Interviewer: A methionine on one of the target's helices lies where the nanobody's CDR2 and CDR3 come together. The target is a type II toxin-antitoxin system RelE/ParE family toxin from Nitrososphaerota.

Its sequence is: MNEVKGGLKFMRFFGSLQKSDRFYKEIDSIPETVRDNPQIGDRIQYERIPKCYIAVYGIPNLFRVELSRGWRLVYSLTGKQDQKTIYILEIFDHKDYERRFRY

The starting nanobody is: QVQLQESGGGLVQAGGSLRLSCAASGTTSGLRVMGWYRQAPGKERELVASIIGLNWTDYADSVKGRFTISRDNAKNTVYLQMNSLKPEDTAVYYCAVARHYDDILEGTNPYWGQGTQVTVSS

Predicted complex (target, then binder):
Amino acid sequence: MNEVKGGLKFMRFFGSLQKSDRFYKEIDSIPETVRDNPQIGDRIQYERIPKCYIAVYGIPNLFRVELSRGWRLVYSLTGKQDQKTIYILEIFDHKDYERRFRY
Amino acid sequence: QVQLQESGGGLVQAGGSLRLSCAASGTTSGLRVMGWYRQAPGKERELVASIIGLNWTDYADSVKGRFTISRDNAKNTVYLQMNSLKPEDTAVYYCAVARHYDDILEGTNPYWGQGTQVTVSS
């Protein structure tokens, strides 16, 4: 069975989000969605992965999911075919995502 | 003011199951993060499981696959389903709730329950 884990930056963000925010339910549903379909996001080319992610997290890959309001969530996949770990790293609004990924 | 009421502890044989409950009352707006800690005699209190929303859970390695944290859609009650219990799980279990994830993770400023004893006999 696939496993979904939240990284510290993401968990701090979600733990501060108001339950009344329309965005709250969308974020709360992500574990079920990605557990069943770990490759639902778009793969970010290795050359475009910010070096801080490689240095800090040691990740082998990075995927992006677009959310409502132009927000984006990034995650990494590790593990075997039927026992993948989906590691949810960060979530960004459109502006912060472009800044991080240098578009 | 927040009051937490734990229930569901007790004595159980190894391999058995228990379900802990914690109901939060009072000024509960903004309490987004819930979790369970435990403290065995002579040891420090340790985080066992945490939950944000309904589906964002995390577990200590020692309980993964055996314990399940969940919460009620009414959002003021958190549960810990404990299966395949071992004598090493014997401890006082404390409910914790907080407005911020760091307070649960670090155990520094959450609201604490009184604790409920879980004893697992061999």

How do they meet?

Designer: Numbering sequentially along each chain, without an antibody scheme, that methionine is Met11. The binder's Ile52, Trp56 and Tyr101 all lie against it, and Trp56 also reaches a hydrophobic patch including the target's Phe10, Phe14, Ile30 and Ile88. Every structure and outcome here comes from computational prediction, and none from a laboratory measurement.

Interviewer: What does E106Y do in CDR3?

Designer: It scores above the start and becomes the working design. Glu106 has no stable contact with the target, whereas Tyr106 just grazes the target's Leu8 and Arg12. The ring may cover a little nonpolar surface at the edge of the site, though such light contact explains the gain only partly.

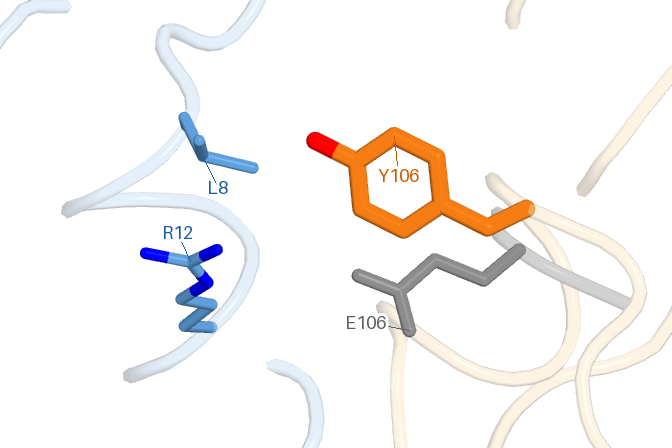
E106Y is shown with the old side chain in gray, the new one in orange, and the target's Leu8 and Arg12 in blue. Throughout, dashed lines are the polar contacts of just the one model drawn; a bond that most other predictions lack is treated as absent in the text.

Interviewer: And Y101F, in the same loop?

Designer: That is predicted to be severely damaging. Tyr101 rests against the target's Leu8 and Met11, but with phenylalanine the nanobody cannot be placed reliably. Only the hydroxyl is removed, which suggests that it matters, although those nonpolar contacts don't show why. Tyr101 stays.

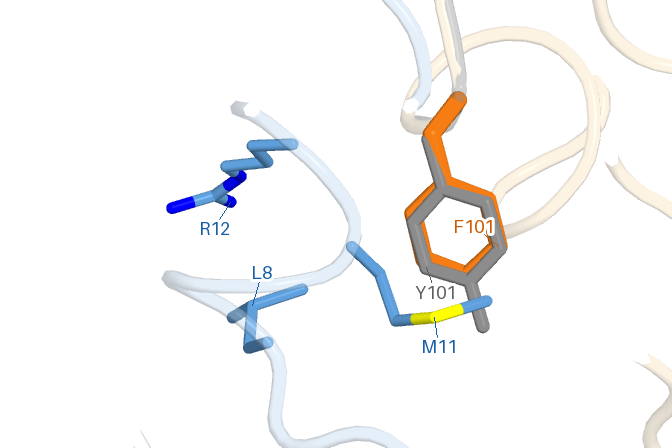
Y101F appears beside the target's Leu8, Met11 and Arg12.

Interviewer: How does G53N fare in CDR2?

Designer: It scores far below the working design. The backbone of Gly53 hydrogen-bonds to the target's Tyr24, and the mutant has no dependable binding arrangement. Glycine takes little space and adopts backbone angles that other residues find costly, so either property could be needed here.

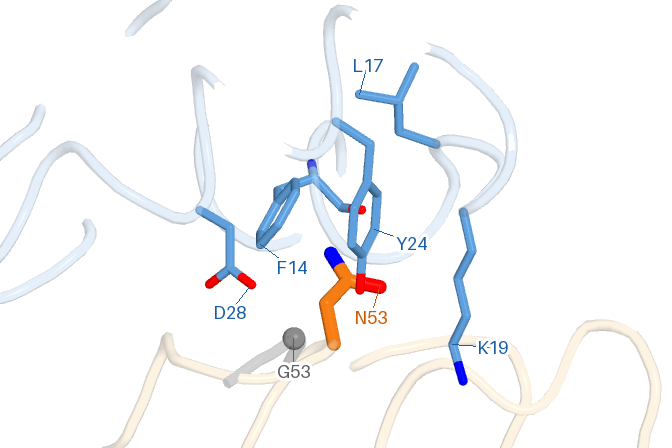
G53N is laid onto the earlier design's pose, near the target's Phe14, Tyr24 and Asp28.

Interviewer: What about threonine there, G53T?

Designer: Predicted affinity decreases sharply. The complex becomes too uncertain to tell whether the bond to the target's Tyr24 survives. Threonine branches right next to the backbone, which plausibly crowds or strains a loop lying this close to the target.

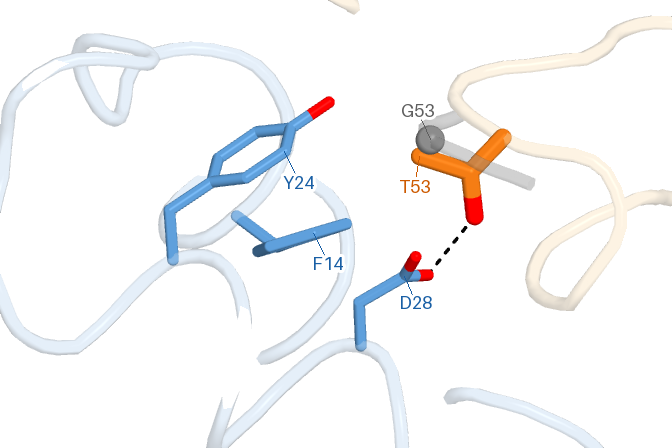
G53T is drawn with the target's Phe14, Tyr24 and Asp28.

Interviewer: Back in CDR3, what comes of R99P?

Designer: It is predicted to be neutral. Arg99 only brushes the target's Gly15, and proline does the same. Losing the charge and constraining the backbone make little difference, so this side chain seems to contribute little to the interface. The working design keeps arginine.

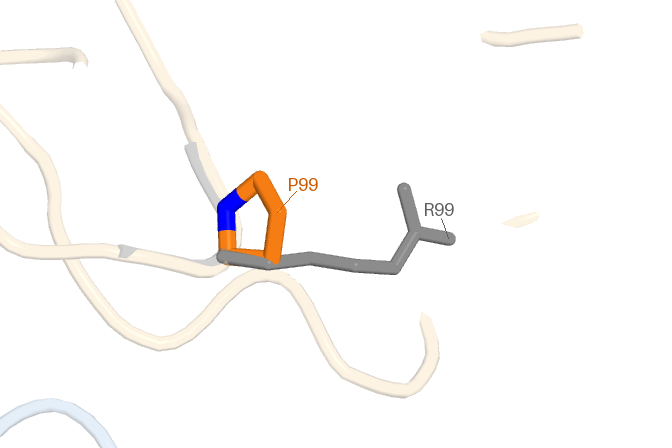
R99P is shown with no target residue close enough to draw.

Interviewer: What happens with D102W?

Designer: This substitution is predicted to be strongly deleterious and is dropped. Asp102, in CDR3, forms a salt bridge with the target's Arg12, while the mutant yields no trustworthy placement. Tryptophan may be too bulky for this spot, but size and charge change together, so this mutant alone cannot separate them.

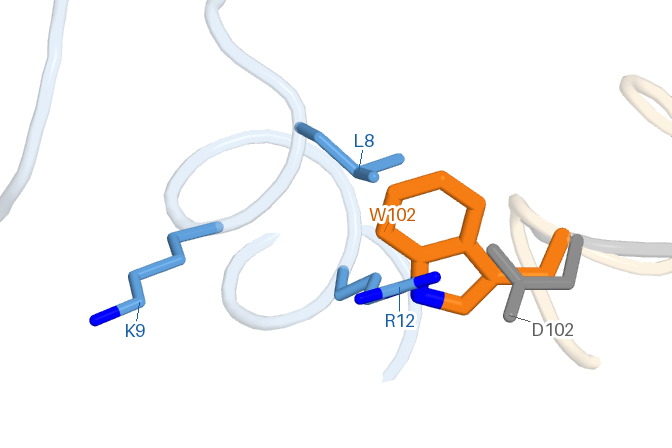
D102W is overlaid on the earlier design's pose, with the target's Leu8, Lys9 and Arg12.

Interviewer: How does G53Y compare?

Designer: It scores far below the working design. Where glycine allows a backbone hydrogen bond to the target's Tyr24, tyrosine leaves the docking unresolved. An amide, a small branched side chain and an aromatic ring all fare badly, so I infer that the loop favors having no side chain here. Gly53 remains.

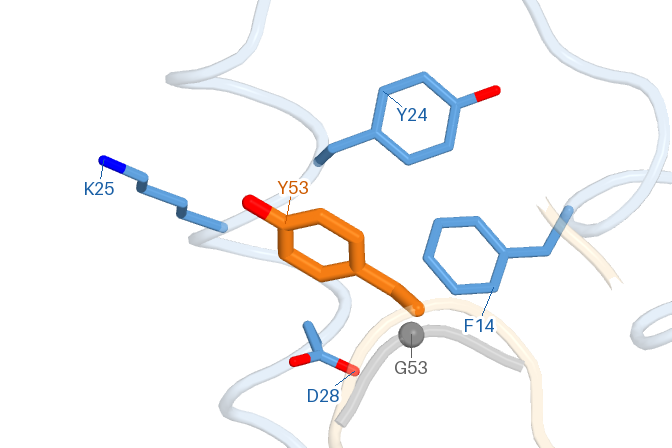
G53Y is pictured with the target's Phe14, Tyr24, Lys25 and Asp28.

Interviewer: And I52Y, next door?

Designer: Predicted affinity decreases steeply, so it is not carried forward. Ile52 fits against Met11, Phe14 and Gly15 on the target's helix, and no credible complex emerges with tyrosine. A glycine in a helix can leave a shallow hollow among larger neighbors, and a broad, rigid ring may not fit it.

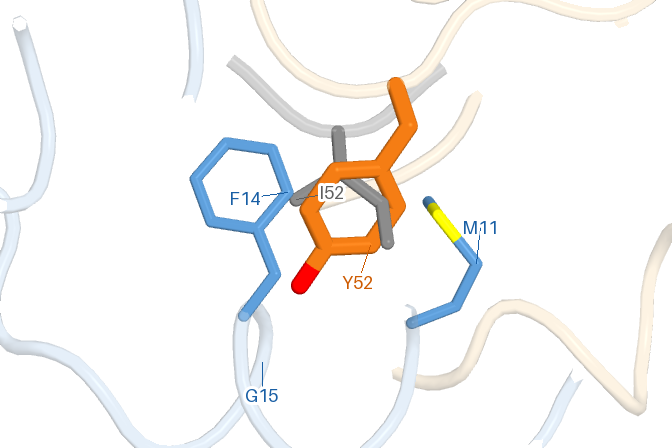
I52Y is seen alongside the target's Met11, Phe14 and Gly15.

Interviewer: Turning to CDR1, what does R32K do?

Designer: It is predicted to be tolerated, with no real gain, so Arg32 stays. Arginine lies along the target's Gly15, Ser16 and Leu17, hydrogen-bonding to the Leu17 backbone and to Gln18. Lysine instead bonds to the Ser16 backbone and leans on Gln18. Both are long, positive hydrogen-bond donors, and this stretch apparently offers partners for either.

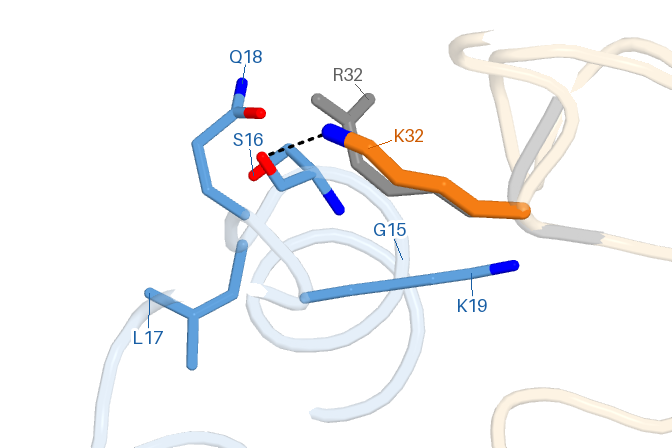
R32K is displayed with the target's Gly15, Ser16, Leu17, Gln18 and Lys19.

Interviewer: What is the result for I52M?

Designer: It is predicted to be beneficial, and Met52 joins the working design. Methionine touches the same target residues as isoleucine: Met11, Phe14 and Gly15. Its flexible, unbranched chain may follow that surface more closely. Elsewhere, the binder's Arg32 gains contact with the target's Lys19 and loses its hydrogen bond to Gln18, so the effect may not be purely local.

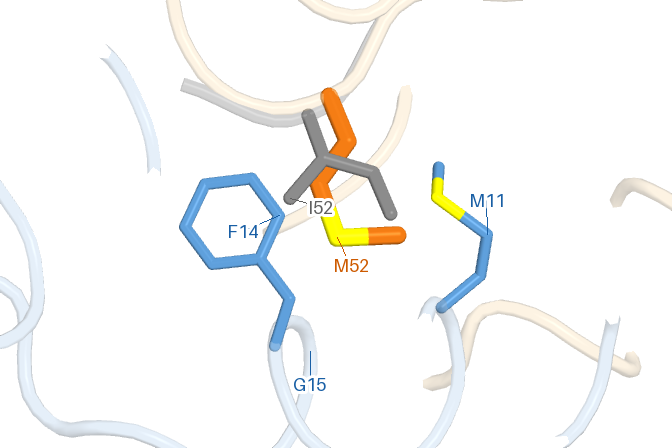
I52M is drawn beside the target's Met11, Phe14 and Gly15.

Interviewer: With Met52 in place, how does D102W do?

Designer: Again it is predicted to be severely damaging. Aspartate still pairs with the target's Arg12 in the working design, and the tryptophan mutant again has no reliable position on the target. The change in CDR2 does not seem to help CDR3 accommodate so large a ring.

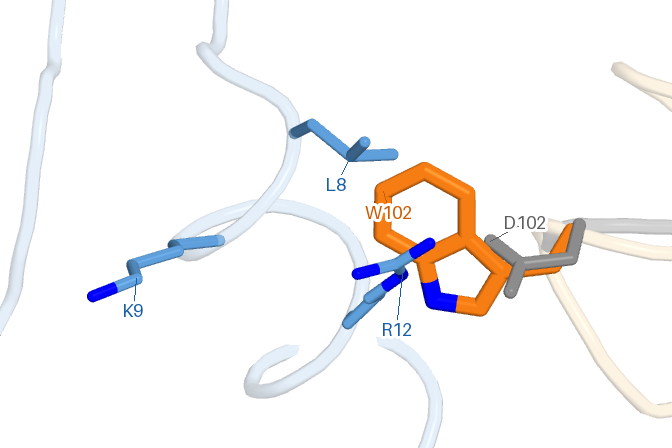
D102W is superimposed on the earlier design's pose, next to the target's Leu8, Lys9 and Arg12.

Interviewer: What about L31I, in CDR1?

Designer: Predicted affinity increases, and the substitution is kept. Leu31 makes only glancing contact with the target's Lys19, whereas Ile31 hydrogen-bonds to it through the binder's backbone. Since isoleucine's side chain cannot make that bond itself, its different branching probably helps by adjusting how the loop sits.

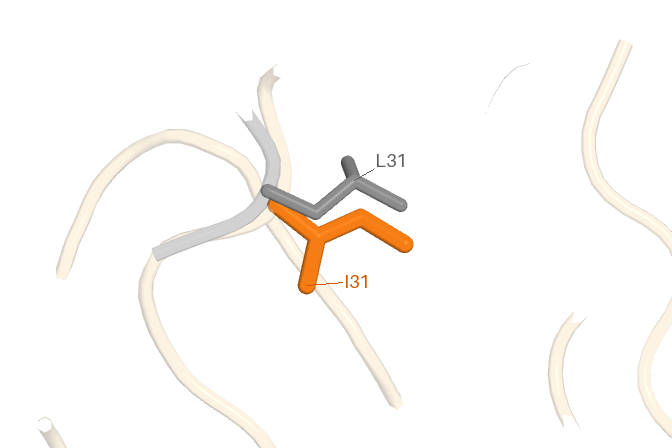
L31I appears without target residues, as none is near enough to draw.

Interviewer: Where does D102T land?

Designer: It scores about level with the working design. The salt bridge to the target's Arg12 disappears, and Thr102 merely skims Leu8 and Arg12. That makes the charge pair look dispensable, and points to bulk as the likelier trouble with tryptophan. Asp102 is retained.

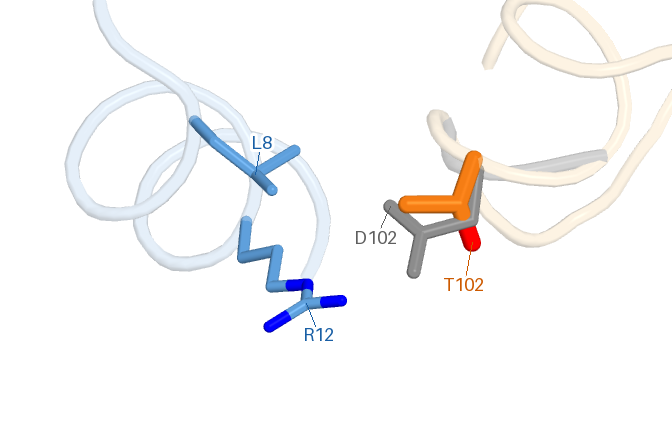
D102T is shown with the target's Leu8 and Arg12.

Interviewer: And M52F, in CDR2?

Designer: It is predicted to be highly deleterious. Met52 nestles against the target's Met11, Phe14 and Gly15, but phenylalanine gives no convincing complex. Tyrosine fares similarly, so the ring they share is the probable obstacle, and hydrophobicity alone seems insufficient. Methionine stays.

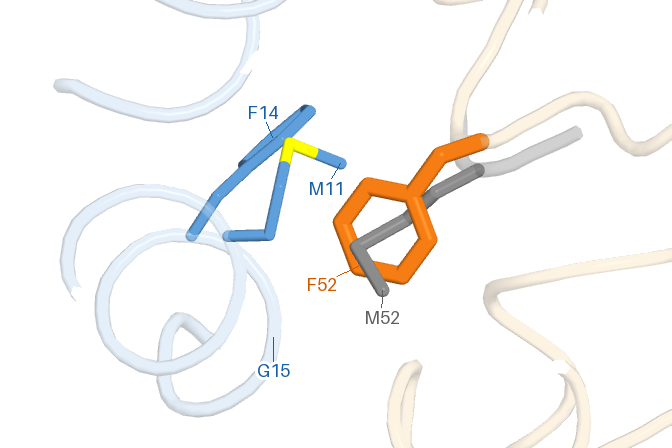
M52F is pictured near the target's Met11, Phe14 and Gly15.

Interviewer: How does Y101N turn out?

Designer: This mutant scores far below the working design. Tyrosine covers the target's Leu8 and Met11, while the short, polar asparagine hardly reaches Met11. Lost packing is a reasonable explanation here. Taken with Y101F, it suggests that the position needs both ring and hydroxyl.

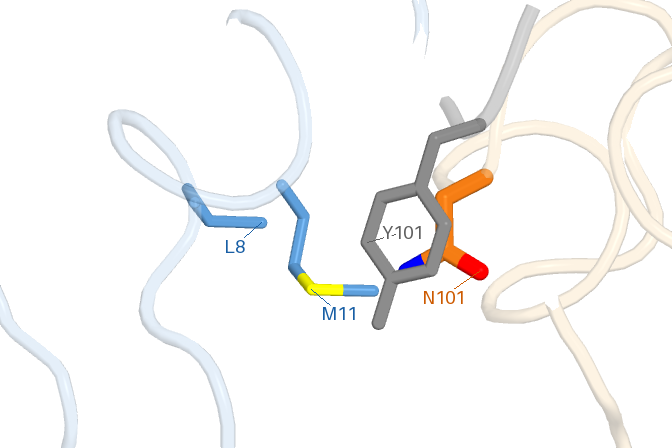
Y101N is displayed beside the target's Leu8 and Met11.

Interviewer: What does I31W do?

Designer: Predicted affinity decreases, though less drastically, and Ile31 stays. Both residues make the backbone hydrogen bond to the target's Lys19, so the contacts don't account for the loss. The large ring may suit the shape of CDR1 less well.

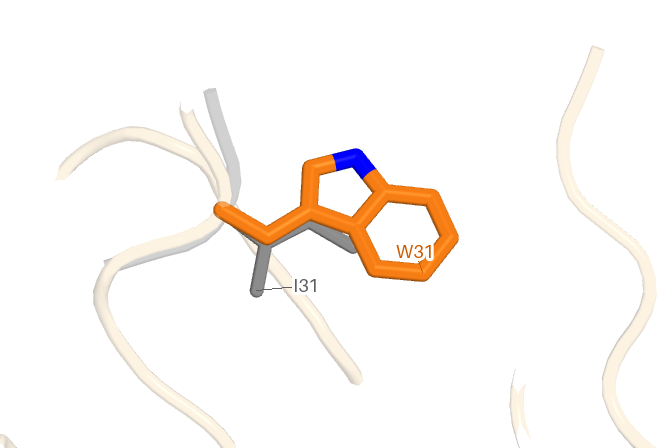
I31W is seen with no target residue within drawing distance.

Interviewer: Which design ranks highest overall?

Designer: The one carrying E106Y, I52M and L31I. It scores far above the start, and its interface is predicted with moderate confidence.

Its sequence is: QVQLQESGGGLVQAGGSLRLSCAASGTTSGIRVMGWYRQAPGKERELVASIMGLNWTDYADSVKGRFTISRDNAKNTVYLQMNSLKPEDTAVYYCAVARHYDDILYGTNPYWGQGTQVTVSS

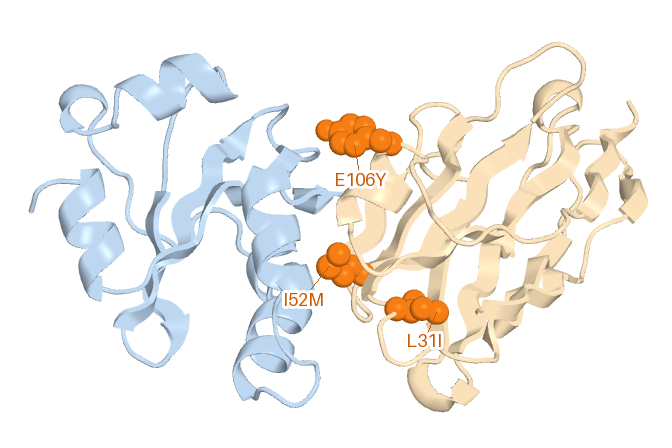
The whole final complex shows the target in pale blue and the binder in pale orange, with the side chains of Ile31, Met52 and Tyr106 as orange spheres.

Interviewer: So what does this target want from a binder?

Designer: The predictions favor close nonpolar cover of the target's Leu8, Met11, Phe14 and Gly15, with a flexible methionine at binder position 52 and tyrosine at 101. The binder's Trp56 occupies the adjoining hydrophobic patch, and its Leu54 and Asn55 backbones bond to the target's Asp28. Its Asp58 and Lys64 form salt bridges with the target's Lys5 and Glu3, respectively, though each also sits near a like charge. Positions 54, 55, 56, 58 and 64 are never varied, so their importance is inferred from structure alone.

Around that core, the predictions favor isoleucine at binder position 31, tyrosine at 106 and glycine at 53, even though the glycine's bond to the target's Tyr24 is not seen in the final complex. They accept arginine or lysine at 32, arginine or proline at 99, and a compact aspartate or threonine at 102. They weigh against aromatic rings at 52, added side chains at 53, tryptophan at 31 or 102, and trimming Tyr101, even by its hydroxyl alone.